Minibinder design against a Veillonellaceae substrate-binding protein

The target is a transporter substrate-binding domain-containing protein from Veillonellaceae, possibly a single domain of it. The site spans several helices and loops, with aromatic and aliphatic side chains alongside polar and charged ones.

Target sequence: LIPAVQSGDIDMIAAGINATPEREKVLDFSDVYFDQGGFITVVRKDNTTIHNMDELAGKTVGVQIGTIPVEMAQKIPGTTVKQIDSNANIFMELKAGTIDGAIIDNAVAMYYLKQGADQDLKLVGEPTQSPGTVLGVKKGNKALQEAVNKALKELKEDGTYQKIYDKWFGNYNQK

Starting binder sequence: PSIMEEFRARMERIRELMEKVRRGEASPEEIREILELMIEQHPSLIVILEEFERYRARYRRRHRRRH

Computed backbone of the complex, before any changes:
Amino acid sequence: LIPAVQSGDIDMIAAGINATPEREKVLDFSDVYFDQGGFITVVRKDNTTIHNMDELAGKTVGVQIGTIPVEMAQKIPGTTVKQIDSNANIFMELKAGTIDGAIIDNAVAMYYLKQGADQDLKLVGEPTQSPGTVLGVKKGNKALQEAVNKALKELKEDGTYQKIYDKWFGNYNQK
Amino acid sequence: PSIMEEFRARMERIRELMEKVRRGEASPEEIREILELMIEQHPSLIVILEEFERYRARYRRRHRRRH
């Protein structure tokens, strides 16, 4: 149902990838062009006790079934982990007070806040670290790699990058 | 146009421009256009996937017995 992002380019891989040591053996990479990954803590706006993910200790924490946040929450001391089937339902439970906090994909959380959840909820702490998204470039094609990085730099410097970012996510925790 | 229609249009334009890259014919402006399209394509996919999840959750609630 969701169209696949297609990459068939031998000289450049247009699909969003992460740089890894294994891929580095056969590719060179652009600079990072998307770095709003990771997971963020979401709480009610009037919360005064939870300021980051570590402070979820001892709390009831909502996480989406089958996602990385499940194990993240389980590793925090004393949490009661409530596994919920969708992010929309997690946000409803936060508002209702049936969970104290949630761990959610950073981009998804920002999207929900932009859609109006920022009236009731806020992000706290920093997103967990995640590798950024890069373009793959055929190894050895330094001219292409340099051209790609120059274009990216120009897009960041002239405000186009931020305009696109704000269109989708707003500016809730961007650095 | 819908988010999905815009996503598909960007994908088609990216494919067209990548063919020029493969032939060594892409200008600096065309490489910049690829980057601009990719920067937007990534978040649009995230949003599309999340909106689909919201639709599925709402649909399931309307068709479940909740008494």

The 67-residue binder has two helices and meets the target mainly through the second. All structures and binding effects here are model predictions, and experiments might show otherwise. Each round edits the current lead, initially the starting binder.

1. F52M replaces a ring resting on target Leu1, and R65L an arginine with no steady target contact. The design scores level with the current lead, and neither edit is kept. Neither new residue engages the target, so the Leu1 contact appears dispensable.

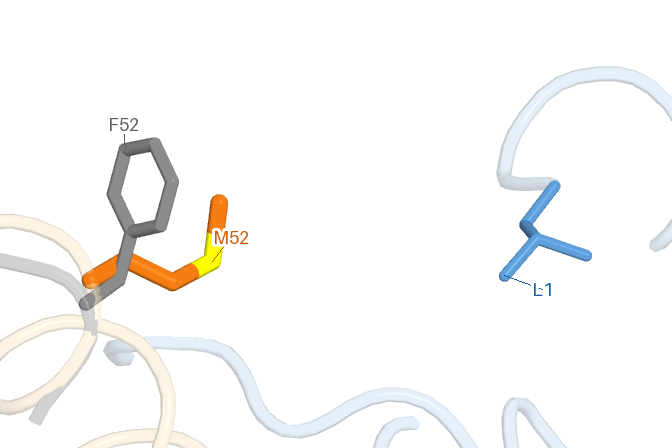
F52M near target Leu1, with the old side chain gray, the new one orange and target residues blue. In every panel, a dashed line is a polar contact in that particular model; some don't hold up in repeat predictions, and the text doesn't count them.

2. I3P and S44A change two residues lying against target Trp168, while E53R changes one that grazes target Gln64 and Asp85. The set is predicted to be harmless, but is not adopted. Ala44 still meets Trp168, Pro3 loses it, and Arg53 only brushes Gln64. Binder Arg61 also loses its hydrogen bond to target Asn89, at no evident net cost.

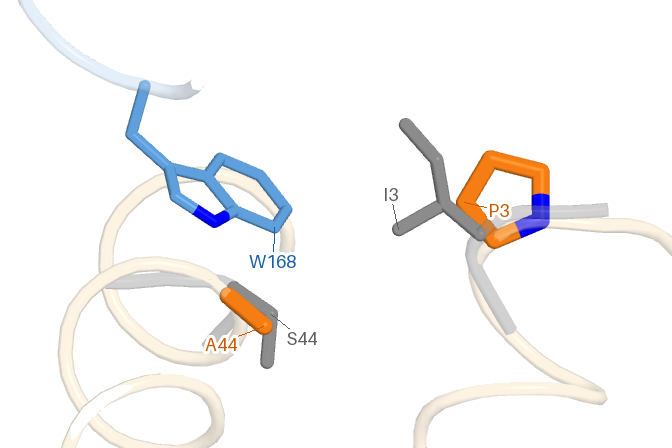
S44A and I3P with target Trp168.

3. E53R returns with M38R and P43M. Binder Met38 lies on target Ala14, Ala15, Tyr33 and Leu135, and binder Pro43 on target Trp168 and Phe169. The combination is predicted to strengthen binding and becomes the current lead. Met43 keeps proline's partners and adds target Phe34, Tyr161, Ile164 and Tyr165. Arg38 retains only the alanines, Arg53 has no steady partner, and binder Glu6 gains a salt bridge to target Lys167. A flexible, nonpolar methionine filling an aromatic pocket is the likeliest explanation, though it is not tested alone.

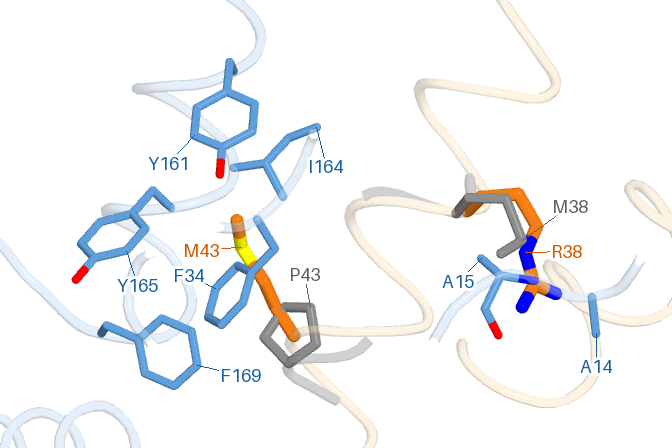
M38R and P43M with target Ala14, Ala15, Phe34, Tyr161, Ile164, Tyr165 and Phe169.

4. M4Y alters a residue now without steady target contact, and L35M one nestled against target Leu135, Val148 and Leu152. The pair scores above the current lead and takes its place. Met35 trades Leu152 for target Ala151, Tyr4 finds no steady partner, and binder Arg38 leaves target Ala14 and Ala15. Methionine may fit this nonpolar patch more comfortably, but the contacts do not clearly explain the gain.

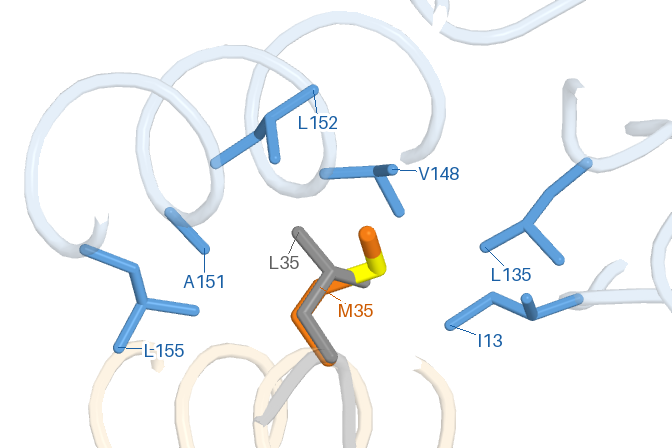
L35M with target Ile13, Leu135, Val148, Ala151, Leu152 and Leu155.

5. E36M removes a charge lying against target Leu155 and Thr160, and R54Q removes one against target Tyr112. Predicted binding is about unchanged, so the current lead stays. Met36 keeps the same partners, while Gln54 hydrogen-bonds to Tyr112 and touches target Ala88. Neither position seems to need its charge.

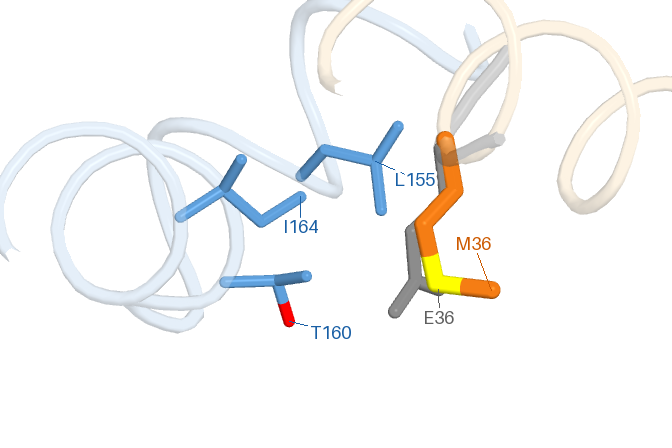
E36M with target Leu155, Thr160 and Ile164.

6. H42A trims a ring that contacts target Tyr33, Phe34 and Thr133, and R66P changes a tail residue with no steady partner. Together they are predicted to destabilize the complex and are dropped. Ala42 reaches only Phe34, and Pro66 stays unengaged. Lost packing at position 42 is the probable cause, although proline could also disturb the helix end.

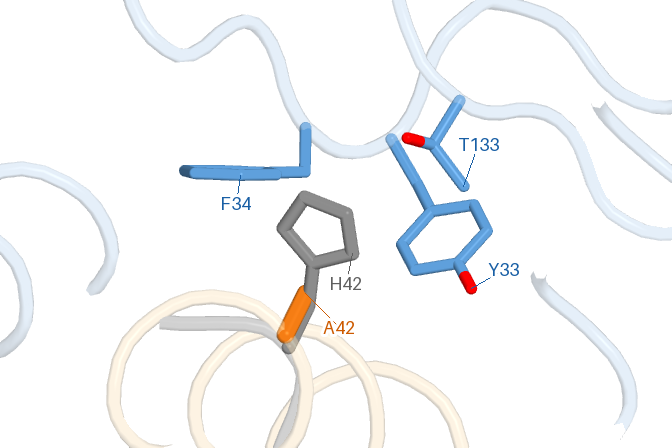
H42A with target Tyr33, Phe34 and Thr133.

7. The edits are I46V, E50G and R54H. Binder Ile46 touches target Phe34, Ala107 and Phe169. Binder Glu50 hydrogen-bonds to target Asn87 and Tyr112 and lies against Val108, while binder Arg54 leans on Tyr112. The result is inferior by the score and is discarded. Val46 keeps only Ala107, Gly50 hardly makes contact, and His54 turns to target Asp85, bonding to its backbone. Lost packing, lost hydrogen bonds and glycine's poor helix propensity may all contribute.

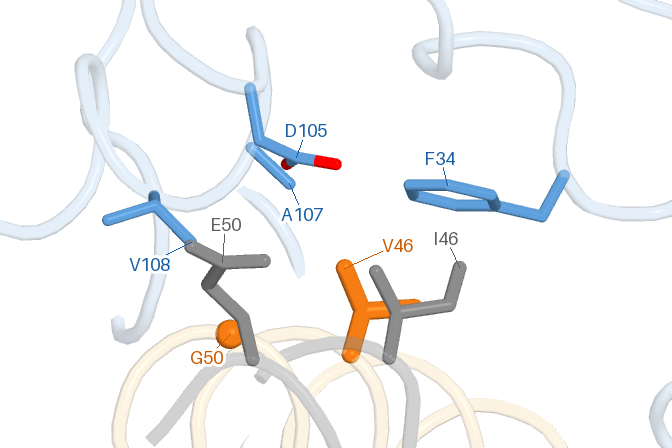
E50G and I46V with target Phe34, Asp105, Ala107 and Val108, the old binder laid onto the new pose.

8. L49K and R66P both replace residues without steady target contact. They are predicted to be harmless, and the current lead stands. Neither replacement engages the target. This tolerance of Pro66 points to H42A as the problem in round 6.

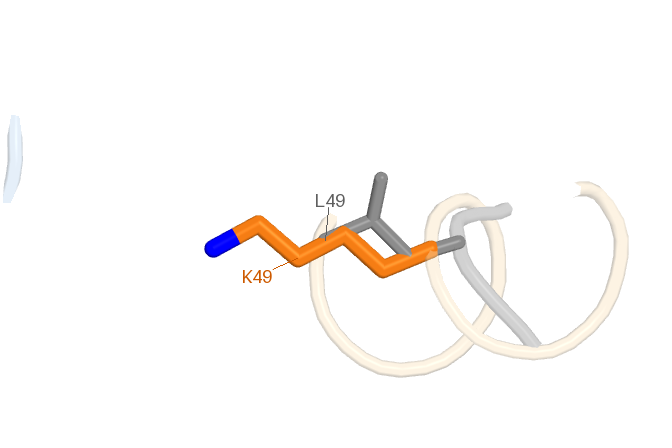
L49K, with no target residue close enough to be drawn.

9. E36M, at the position facing target Leu155 and Thr160, is paired with I39V, which shortens a side chain against target Tyr33, Tyr161 and Ile164. The score hardly moves, and neither edit is retained. Both residues keep their partners, suggesting that the smaller, similarly branched valine is enough here.

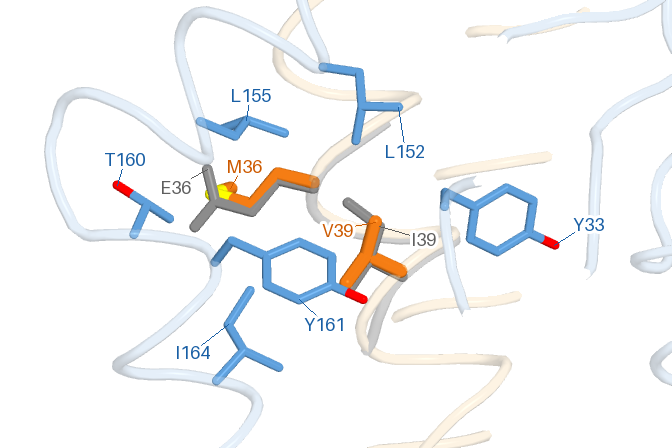
I39V and E36M with target Tyr33, Leu152, Leu155, Thr160, Tyr161 and Ile164.

10. E36M and H42A are combined with F52M. Binder Glu36 meets target Leu155 and Thr160, binder His42 meets target Tyr33, Phe34 and Thr133, and binder Phe52 now has no steady partner. The trio is predicted to weaken binding and is set aside. Ala42 again keeps only Phe34, and binder Ile46 loses target Ala107. Since the other two edits appear in neutral rounds, H42A is again the likely cause.

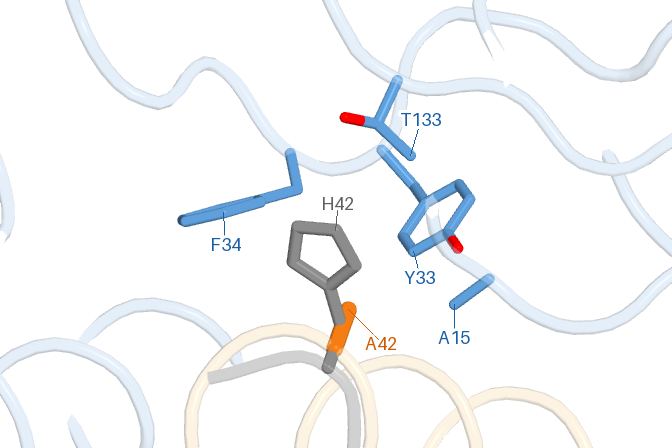
H42A with target Ala15, Tyr33, Phe34 and Thr133.

11. R10W replaces an arginine close to the like charge of target Lys167, and R61E one that hydrogen-bonds to target Asn89. This design scores below the current lead, which stays. Trp10 settles on target Trp168, but Glu61 has no steady partner and binder Glu6 loses its salt bridge to Lys167. The polar losses may outweigh the new aromatic contact.

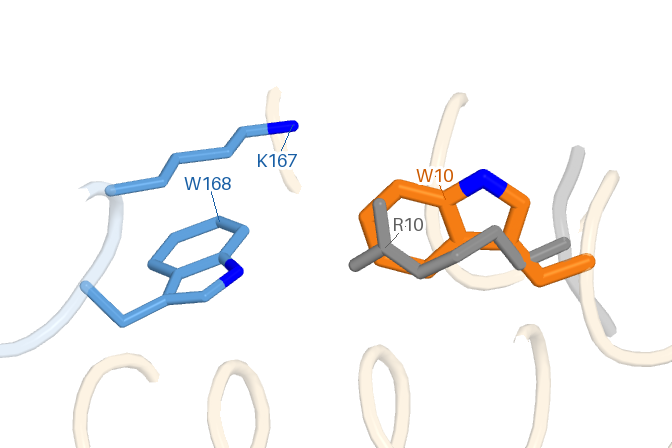
R10W with target Lys167 and Trp168.

12. R38P, I39L and R61K come next. Binder Arg38 hydrogen-bonds to the backbone of target Ile13 and touches Leu135, binder Ile39 meets target Tyr33, Tyr161 and Ile164, and binder Arg61 bonds to target Asn89. The set is predicted to be harmful and is not kept. Pro38 touches target Ala14 and Leu135 without the hydrogen bond, Leu39 loses Ile164, and Lys61 only skims Asn89. Proline may also strain the helix, but the causes cannot be separated.

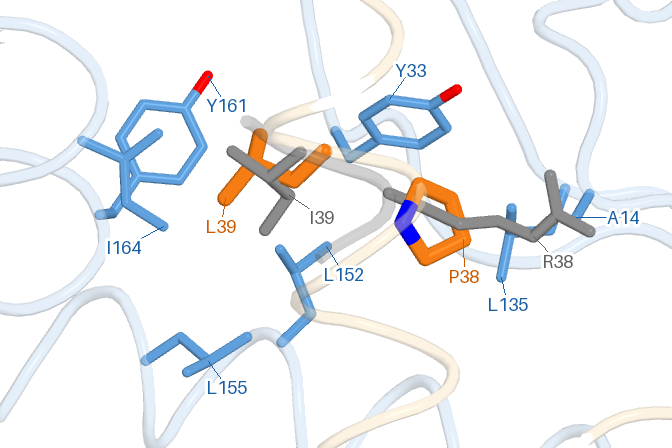
I39L and R38P with target Ala14, Tyr33, Leu135, Tyr161 and Ile164.

13. E36Y and E50F put rings in place of glutamates, the first against target Leu155 and Thr160, the second bonded to target Asn87 and Tyr112. The pair is predicted to destabilize the complex greatly and is discarded. Tyr36 adds target Ile164 and Phe50 adds target Tyr111, but the hydrogen bonds from position 50 disappear. Binder Glu51 and Arg54 also lose their packing on the target tyrosines. Extra nonpolar contact seems a poor substitute for the glutamate's polar fit.

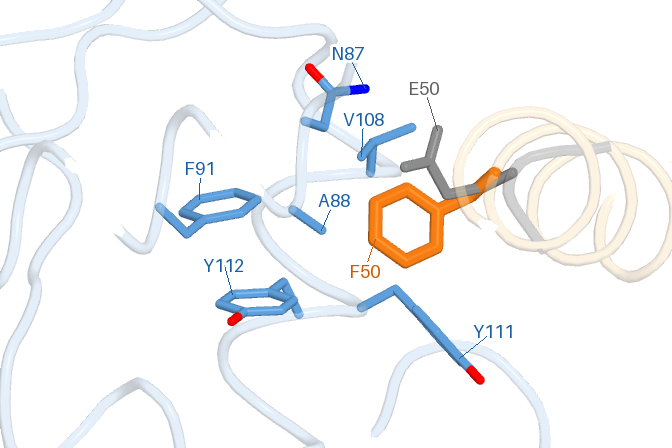
E50F with target Asn87, Val108, Tyr111 and Tyr112.

14. I31E brings a charge to a position touching target Ala147 and Val148, and V47I enlarges a residue against target Tyr111 and Trp168. By the score the design is inferior, so the current lead remains. Glu31 loses most of its contact, while Ile47 adds target Phe169. A carboxylate probably suits the nonpolar patch poorly, though crowding by Ile47 is also possible.

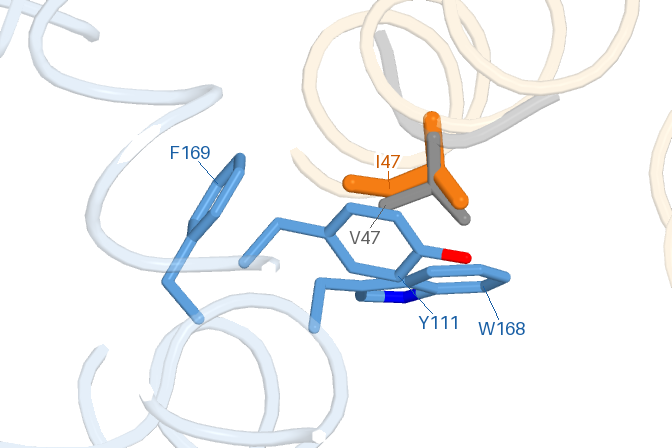
V47I with target Tyr111, Trp168 and Phe169.

15. E50Q neutralizes the glutamate bonded to target Asn87 and Tyr112, and E51D shortens the one bonded to target Tyr111. Predicted binding weakens, and both are dropped. Gln50 preserves the hydrogen bonds, but Asp51 has no steady contact. Aspartate may be too short, or position 50 may need the charge as well as the bonds.

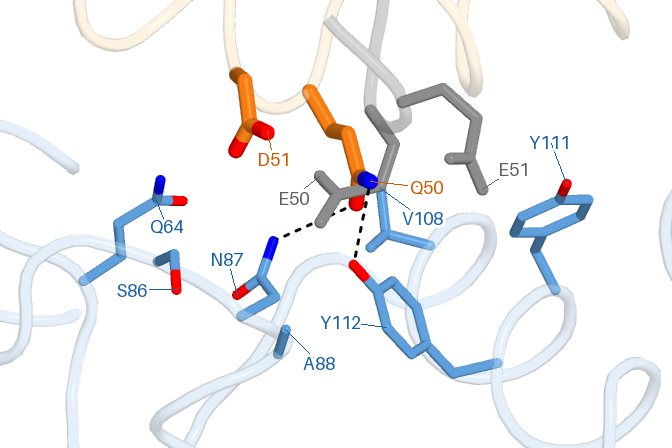
E50Q and E51D with target Asn87, Val108, Tyr111 and Tyr112.

16. R10E reverses the charge near target Lys167, E50I replaces the partner of target Asn87 and Tyr112, and R60Q changes a residue grazing target Asp85. The design scores far below the current lead and is not adopted. Glu10 and Gln60 have no steady partners. Ile50 contacts target Val108, Tyr111 and Tyr112 without hydrogen bonding. As in round 13, a nonpolar side chain facing polar groups is the likely problem.

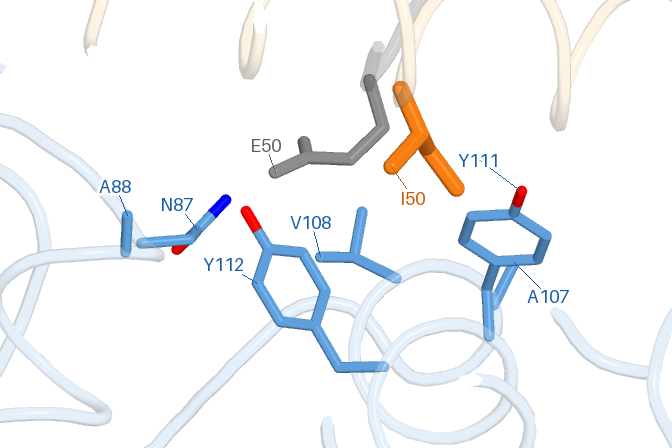
E50I with target Asn87, Val108, Tyr111 and Tyr112.

17. H42K changes the residue against target Tyr33, Phe34 and Thr133, and R54Q the one on target Tyr112. The pair is predicted to be harmless but is not carried forward. Lys42 keeps histidine's partners, and Gln54 hydrogen-bonds to Tyr112. Given the alanine results, position 42 seems to need reach more than a ring.

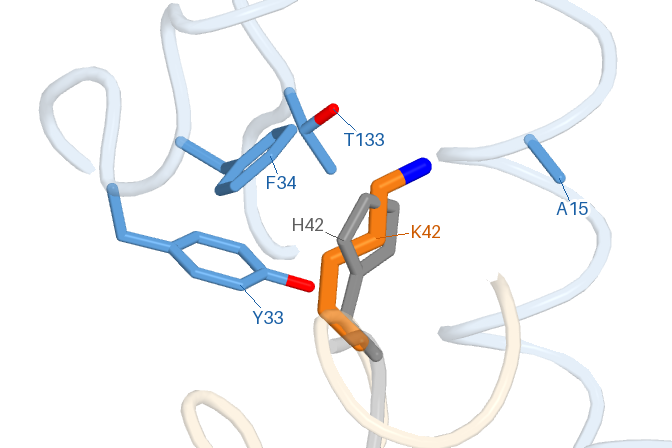
H42K with target Ala15, Tyr33, Phe34 and Thr133.

The best design is the one from round 4, carrying M4Y, L35M, M38R, P43M and E53R. It scores far above the starting binder, and its interface is predicted with confidence.

Final binder sequence: PSIYEEFRARMERIRELMEKVRRGEASPEEIREIMELRIEQHMSLIVILEEFRRYRARYRRRHRRRH

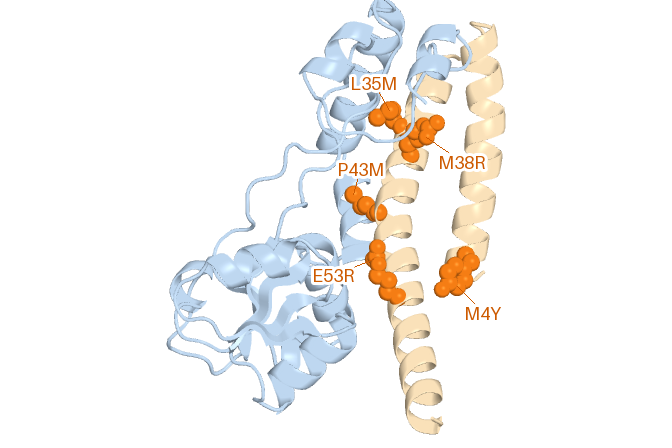
The final complex, with the target pale blue, the binder pale orange and side chains that differ from the start as orange spheres.

The predictions favor a nonpolar core with specific polar contacts beside it, though every round combines edits and individual roles are inferred. At the core, binder Met43 fills the pocket around target Phe34, Tyr161, Trp168 and Phe169, flanked by binder Ile46, Val47 and isoleucine or valine at 39. Binder Ile31 and Met35 cover the nonpolar patch around target Val148. Binder position 42 wants enough length to reach target Tyr33 and Thr133, which histidine and lysine both supply.

On the polar side, the predictions favor binder Glu50 facing target Asn87 and Tyr112, and binder Glu51 reaching target Tyr111. Every design that replaces Glu50 scores lower, most sharply with phenylalanine or isoleucine. The binder's salt bridges, from Glu6 and Glu40 to target Lys167 and from Arg32 to target Glu154 and Asp158, are never edited directly. Binder positions 36, 49, 52, 54 and 66 tolerate some change. The predictions argue against nonpolar residues at 50 and alanine at 42 and, less firmly, against a charge at 31, proline at 38 and aspartate at 51.